How can a binder grip a site that mixes charge with grease? This one, on a proteasome regulatory protein from Theileria orientalis, has acid-rich loops with exposed nonpolar side chains, beside a helix bearing basic and aromatic groups. Our starting point is an 80-residue minibinder. All structures and binding changes here come from a computer model's assessment of each interface, not from measurement.

Target: MAEILELDKKRKNIELEMEALIDYLHSDECKNVGLKGALVDNEEFPRDDIDIYAVRKARGRVTCLKNDYDKLTEEIERKLHELHSEYRKNNAV

Starting binder: MREAAERELERLLKEYKRAFSELLRIPVMGPTPADERRVEEILKQLERLVSEIRKVSPRAGRRLEKVVRRISRKEAARAR

In silico complex, binder last:
Amino acid sequence: MAEILELDKKRKNIELEMEALIDYLHSDECKNVGLKGALVDNEEFPRDDIDIYAVRKARGRVTCLKNDYDKLTEEIERKLHELHSEYRKNNAV
Amino acid sequence: MREAAERELERLLKEYKRAFSELLRIPVMGPTPADERRVEEILKQLERLVSEIRKVSPRAGRRLEKVVRRISRKEAARAR
Repeated sequence: MAEILELDKKRKNIELEMEALIDYLHSDECKNVGLKGALVDNEEFPRDDIDIYAVRKARGRVTCLKNDYDKLTEEIERKLHELHSEYRKNNAV
Repeated sequence: MREAAERELERLLKEYKRAFSELLRIPVMGPTPADERRVEEILKQLERLVSEIRKVSPRAGRRLEKVVRRISRKEAARAR
């Protein structure tokens, strides 16, 4: 039980970081480019109104965090299933 | 005469856009050693293109140079 709570705490911390990165990507500093906005202008030249490297790095970090979040979710679900199975077995009598 | 300079500028800008587009496809997070070598190659290509663009259109060249130099500084800092 305590182990599941620690994994959930890690998952919540990942959510907070992802939220902060997405907020940064939708900020005035990034011109609301978000996760999928263009990094080039209408003439396909690199935008000079945003920090393209910082945006690419933030987007990459979000992808890494989403993968970590999914792995933690799978581990939590597996441990919960094991816990519920053991609880039912112990109370079947 | 002016048409030739305009065609040369358009050719150089097209090459810059292609090279920059390739750069954008290389991961910033978790690059392989081959990715890092490719980034270095592309940045050198972009620097050469900027030098040529500056000769034909100094204003366009300076604008495009700022982008390349910013990325080069960030890549150098990451390697440290």

Each mutant is made from, and compared with, the best binder so far, called the template.

## Mutant 1

Q: Which way does predicted affinity move with Lys17 to Ala plus Met29 to Gln?

A: Sharply downward. In the binder's first helix, Lys17 hydrogen-bonds to the backbone of target Glu43 and lies against Glu44 and Phe45. Met29, in the binder's loop, rests on target Lys57 and Gly60. The mutant cannot be placed reliably, and either mutation could be responsible.

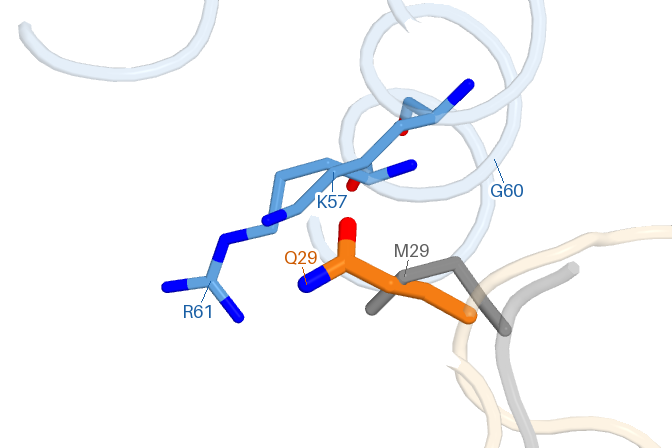
Met29 to Gln near target Lys57, Gly60 and Arg61, with the old side chain gray, the new one orange and target residues blue. Here and below, any dashes link polar atoms that lie close in one sampled model; the description keeps to bonds found in a majority of the models.

## Mutant 2

Q: Tighter or looser predicted binding after Arg63 to Leu with Val67 to Phe?

A: Looser. In the binder's third helix, Arg63 forms a salt bridge with target Asp48, and Val67 touches target Pro46. Lost charge or added bulk could hurt, but the new arrangement is too uncertain to tell.

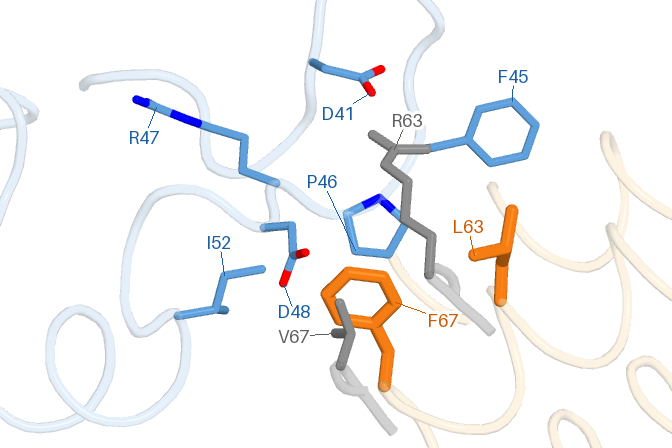
Arg63 to Leu and Val67 to Phe near target Phe45, Pro46 and Asp48.

## Mutant 3

Q: What happens to modelled binding when the binder carries Met29 to Val?

A: It probably improves. Valine keeps methionine's contacts with target Lys57 and Gly60 and adds Cys64. A compact nonpolar group may sit well where glycine leaves the target helix exposed. This becomes the template.

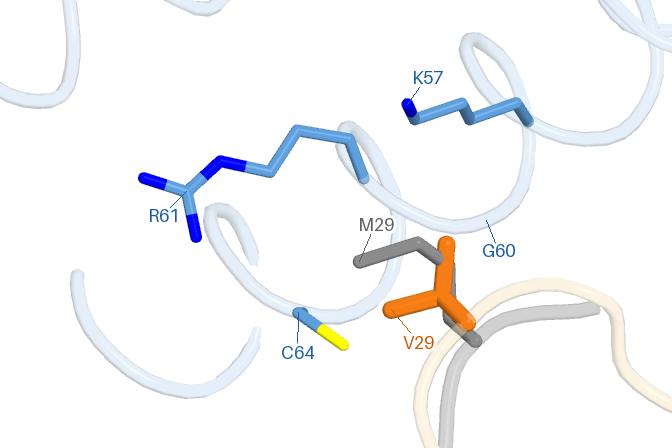
Met29 to Val beside target Lys57, Gly60 and Cys64.

## Mutant 4

Q: Is Lys17 to Ser predicted to bind better, worse or the same?

A: Much worse. No dependable bound structure emerges. Serine can hydrogen-bond, but is presumably too short to reach the backbone of target Glu43 or cover Phe45.

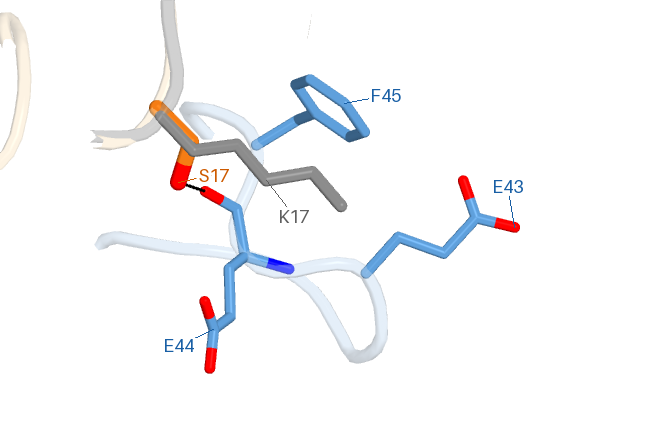
Lys17 to Ser near target Glu43, Glu44 and Phe45.

## Mutant 5

Q: Is Val29 to Arg expected to give a poorer binder?

A: Yes, far poorer. Valine's fit against target Lys57, Gly60 and Cys64 gives way to an uncertain placement. Arginine's positive charge may be unwelcome near the target's Lys57 and Arg61.

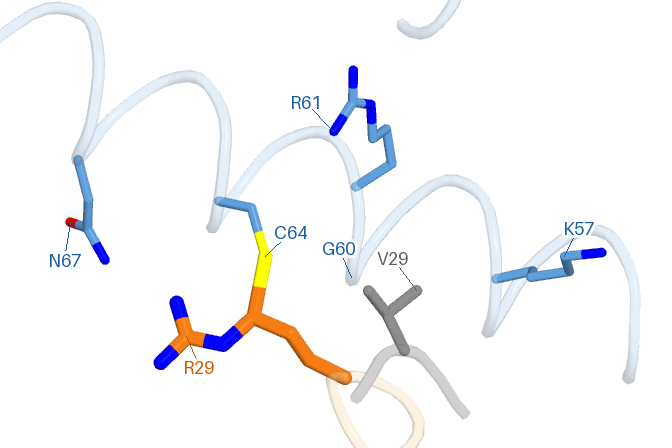
Val29 to Arg near target Lys57, Gly60, Arg61 and Cys64.

## Mutant 6

Q: Where does computed affinity go with Leu23 to Gln?

A: Steeply downward. Leu23, in the first helix, hydrogen-bonds to target Arg56 through its backbone, which glutamine shares, so that contact does not explain the loss. The mutant's docking is unresolved; perhaps leucine supports the binder's own fold.

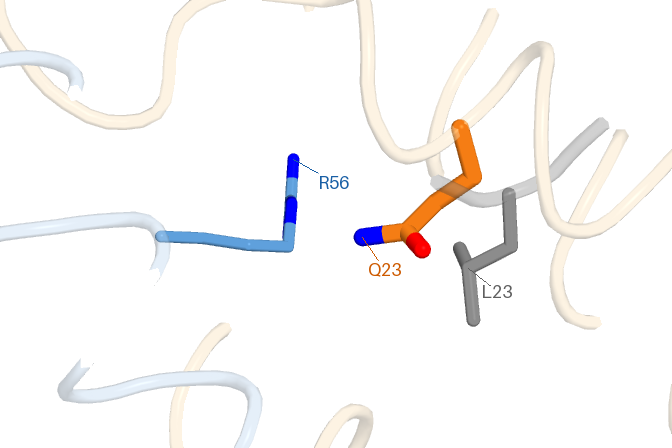
Leu23 to Gln near target Arg56.

## Mutant 7

Q: Is modelled binding tighter or looser after Val28 to His?

A: Looser. Like valine, this loop histidine touches target Tyr53, Arg56 and Lys57, and it even adds a hydrogen bond to Arg56. However, binder Val29 loses target Lys57, suggesting that the larger ring disturbs the loop's fit.

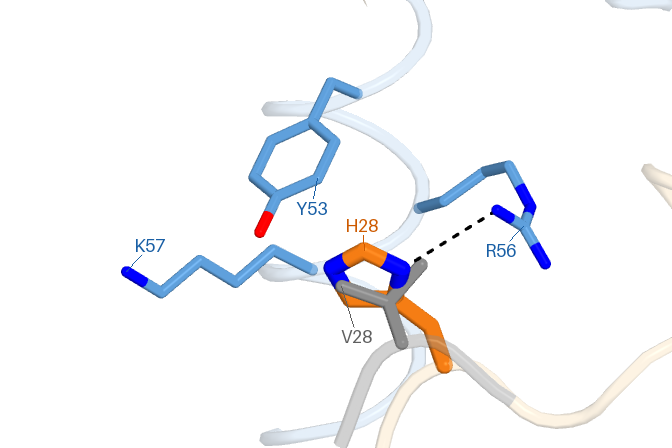
Val28 to His among target Tyr53, Arg56 and Lys57.

## Mutant 8

Q: What happens to predicted binding with Leu13 to Ile and Arg70 to Asn?

A: It probably stays level. Isoleucine, in the first helix, still touches target Phe45. In the third helix, asparagine trades arginine's salt bridge with target Asp51 for a hydrogen bond, hinting that this charge is dispensable. The template is unchanged.

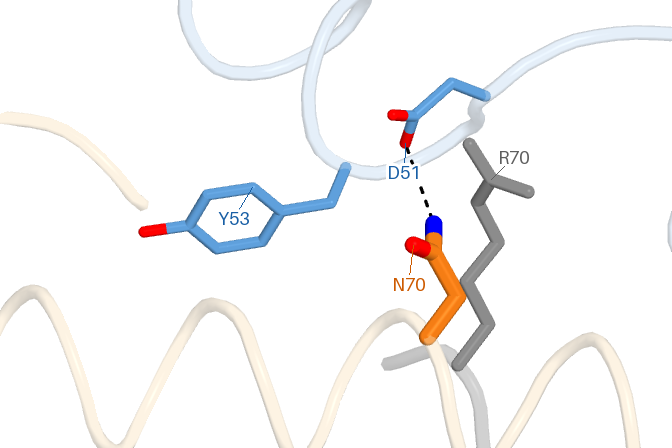
Arg70 to Asn near target Asp51 and Tyr53.

## Mutant 9

Q: Does Lys17 to Ala alone leave expected binding better, worse or the same?

A: Far worse. Again there is no trustworthy complex, so this mutation could by itself account for Mutant 1. A methyl group offers neither lysine's reach along target Glu44 and Phe45 nor its bond to Glu43.

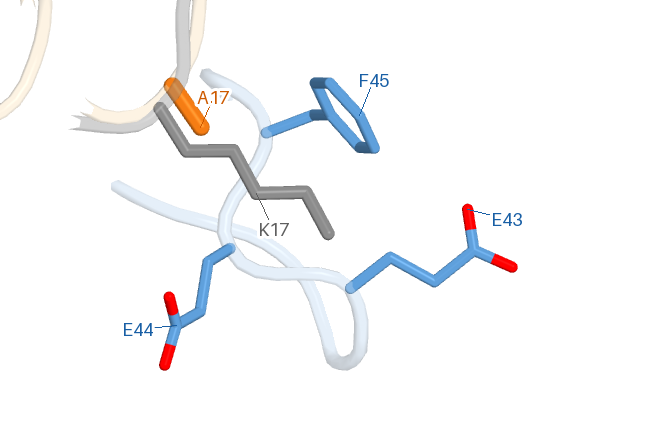
Lys17 to Ala near target Glu43, Glu44 and Phe45.

## Mutant 10

Q: Is the Lys74 to Ile mutant a poorer binder in the model?

A: Yes, much poorer. Lys74, in the third helix, pairs with target Asp51 and leans on Tyr53. The mutant's position is uncertain, but isoleucine cannot form that salt bridge, a likely cause.

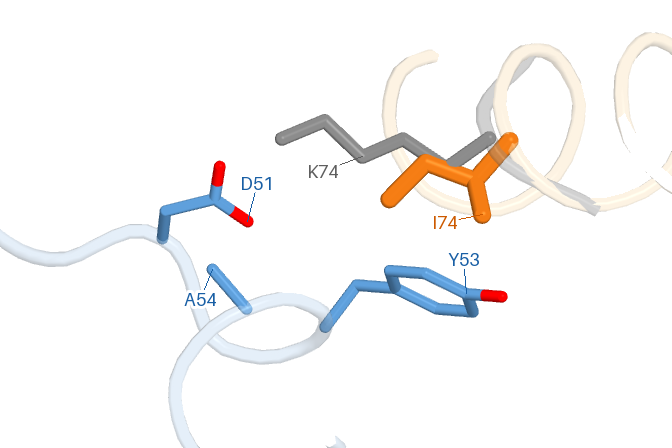
Lys74 to Ile, overlaid on the template's pose, near target Asp51, Tyr53 and Ala54.

## Mutant 11

Q: Which way does predicted affinity move with Ala60 to Leu plus Arg70 to Leu?

A: Upward. In the third helix, Leu60 grazes target Phe45, where alanine made no lasting contact. Leu70 gives up the salt bridge and only brushes target Asp51, while binder Arg63 gains a hydrogen bond to the backbone of target Pro46. The helix may settle better, though neither mutation can be credited separately. Both enter the template.

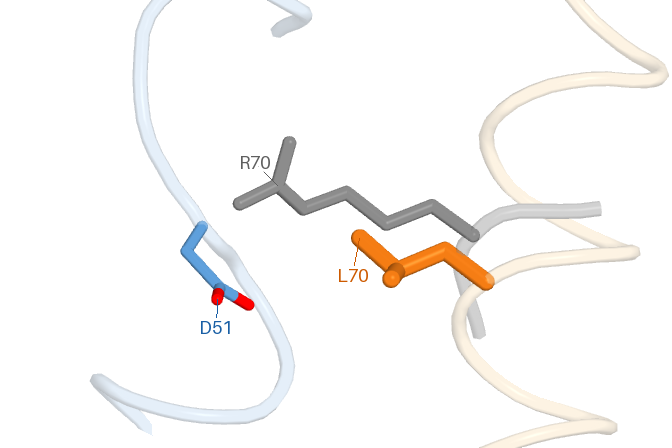
Arg70 to Leu beside target Asp51.

## Mutant 12

Q: Tighter or looser computed binding after Lys17 to His with Leu24 to Gln?

A: Much looser. The pair replaces the lysine on target Glu43 to Phe45 and a first-helix leucine against target Leu39 and Arg56. No reliable placement results. This fits the earlier losses at binder position 17, but a polar residue at 24 may also hurt.

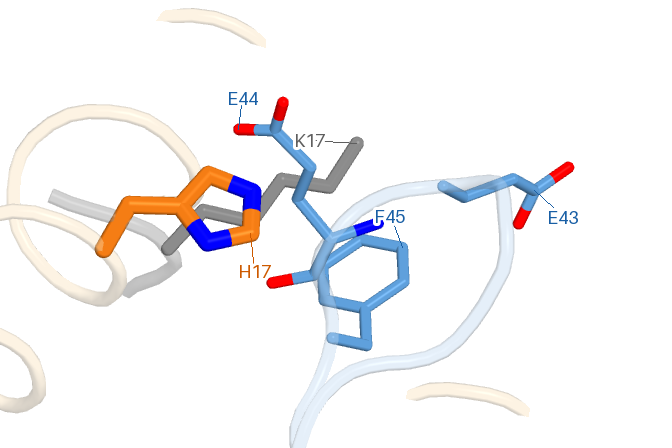
Lys17 to His near target Glu43, Glu44 and Phe45.

## Mutant 13

Q: What does Tyr16 to Phe do to modelled binding?

A: It probably improves it. This first-helix ring stays on target Pro46, while binder Phe20 gains target Val40 and binder Glu75 leaves target Tyr53. Shedding the hydroxyl may suit the nonpolar patch. Phe16 is carried forward.

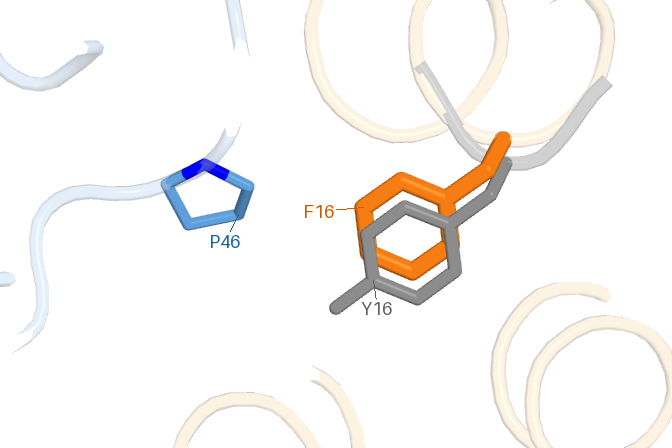
Tyr16 to Phe against target Pro46.

## Mutant 14

Q: Is Lys74 to Arg better, worse or the same for predicted binding?

A: About the same. Arginine preserves the salt bridge to target Asp51 and the contact with Tyr53, so either long cation seems to serve. Binder Arg63 gains packing on target Asp48, while binder Leu24 loses target Leu39. The template keeps lysine.

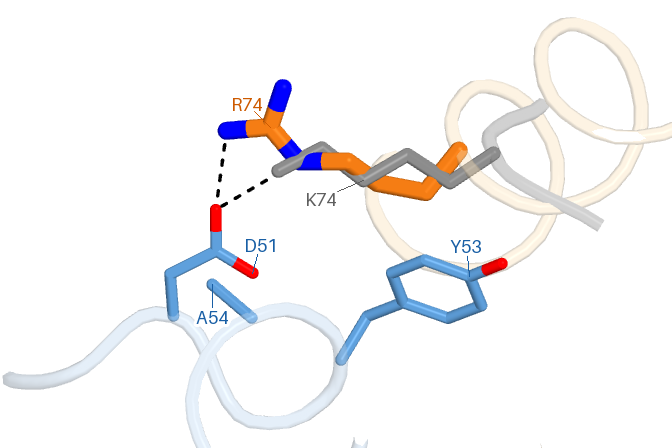
Lys74 to Arg beside target Asp51 and Tyr53.

## Mutant 15

Q: Is Leu13 to Glu expected to make a poorer binder?

A: No, a better one. Glutamate touches target Phe45 as leucine did, and binder Arg63 now packs against target Asp48. These contacts do not clearly explain the gain, since that packing also appeared in Mutant 14 without benefit. Glu13 joins the template.

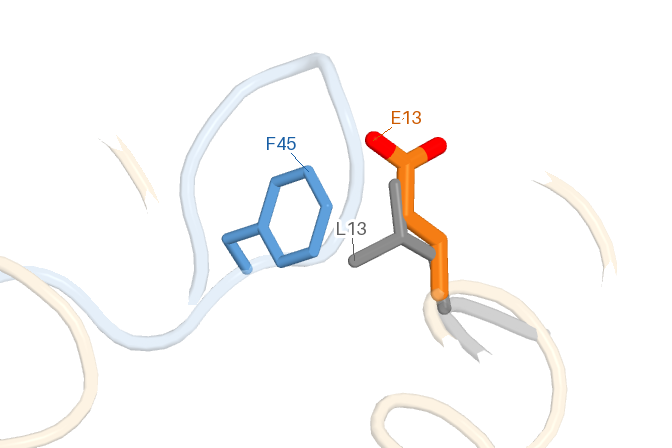
Leu13 to Glu beside target Phe45.

## Mutant 16

Q: In which direction does Phe16 to Ile shift computed affinity?

A: Downward. Phenylalanine rests on target Pro46, whereas isoleucine only skims Phe45 and Pro46. Binder Val67 also loses that proline, although binder Lys74 gains packing on target Asp51. A flat ring seems to cover proline better than a branched chain.

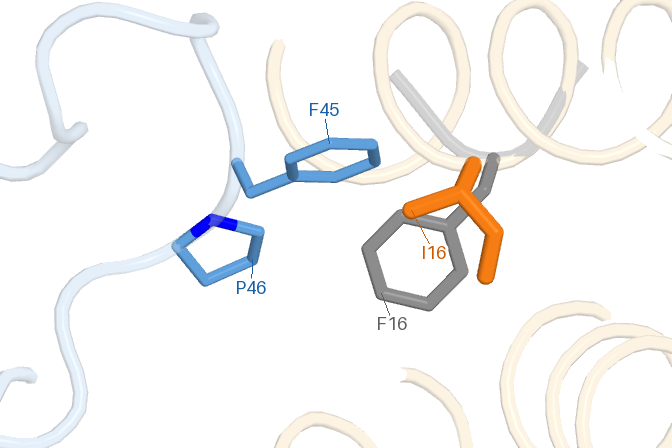
Phe16 to Ile near target Phe45 and Pro46.

## Mutant 17

Q: Tighter or looser predicted binding after Ala5 to Glu?

A: Neither, really. Neither residue makes lasting target contact from this spot early in the first helix. Binder Ile71 picks up target Tyr53, without evident benefit, and the template stands.

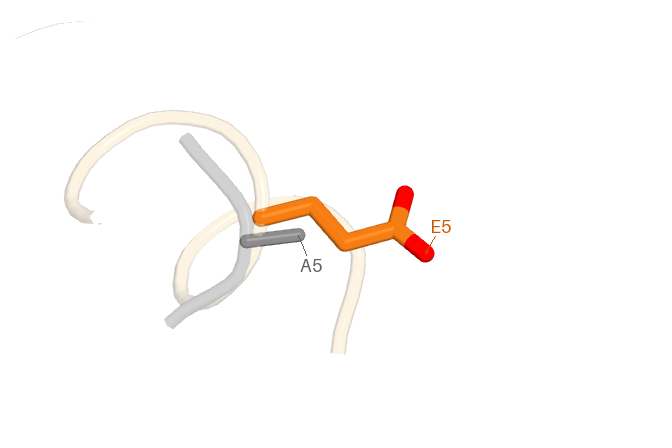
Ala5 to Glu, with no target residue close enough to draw.

## Mutant 18

Q: What happens to expected binding with Ile26 to Trp and Val67 to Gln?

A: It probably deteriorates. In the loop, tryptophan keeps isoleucine's backbone hydrogen bond to target Arg56. Gln67 still touches target Pro46 but exchanges packing on Asp48 for a hydrogen bond to Arg47's backbone. Binder Arg63 also loses packing on target Asp48, while binder Phe16 gains target Phe45. Looser packing around the aspartate may matter, but the two mutations cannot be separated.

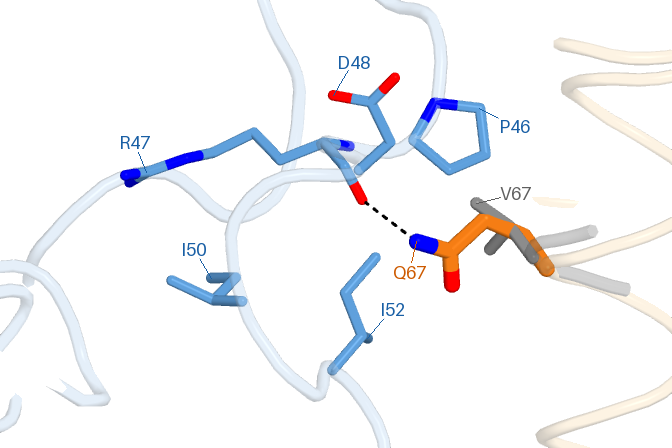
Val67 to Gln near target Pro46, Arg47 and Asp48.

## What the target wants

The best design is Mutant 15, combining Leu13 to Glu, Tyr16 to Phe, Met29 to Val, Ala60 to Leu and Arg70 to Leu. It is predicted to bind far better than the starting binder, with a confidently modelled interface.

Final binder: MREAAERELERLEKEFKRAFSELLRIPVVGPTPADERRVEEILKQLERLVSEIRKVSPRLGRRLEKVVRLISRKEAARAR

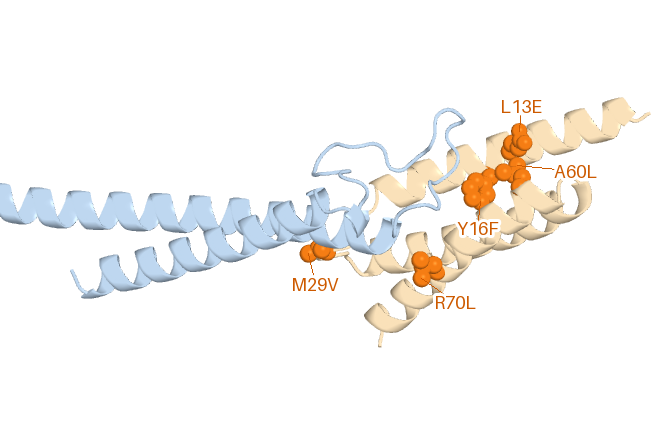
The final complex, with the target pale blue, the binder pale orange and side chains that differ from the start as orange spheres.

The predictions favor long, positive binder side chains facing the target's acidic loops: Lys17 along Glu43 to Phe45, and lysine or arginine at 74 against Asp51. Binder Arg63, paired with target Asp41 and Asp48, looks worth keeping, though it was never changed alone. Charge at binder position 70 appears unnecessary.

Around target Phe45 and Pro46, the favored binder has a ring at 16, preferably phenylalanine, alongside nonpolar Phe20, Leu60, Leu64 and Val67, with glutamate at 13. Against the target helix, it has compact valines at 28 and 29, while the backbones of Leu23 and Ile26 hold target Arg56.

The predictions argue against shortening binder Lys17, removing the charge at 74, making Leu23 polar, or placing histidine at 28 or arginine at 29. They also suggest that an extra hydrogen bond need not repay the packing it disturbs.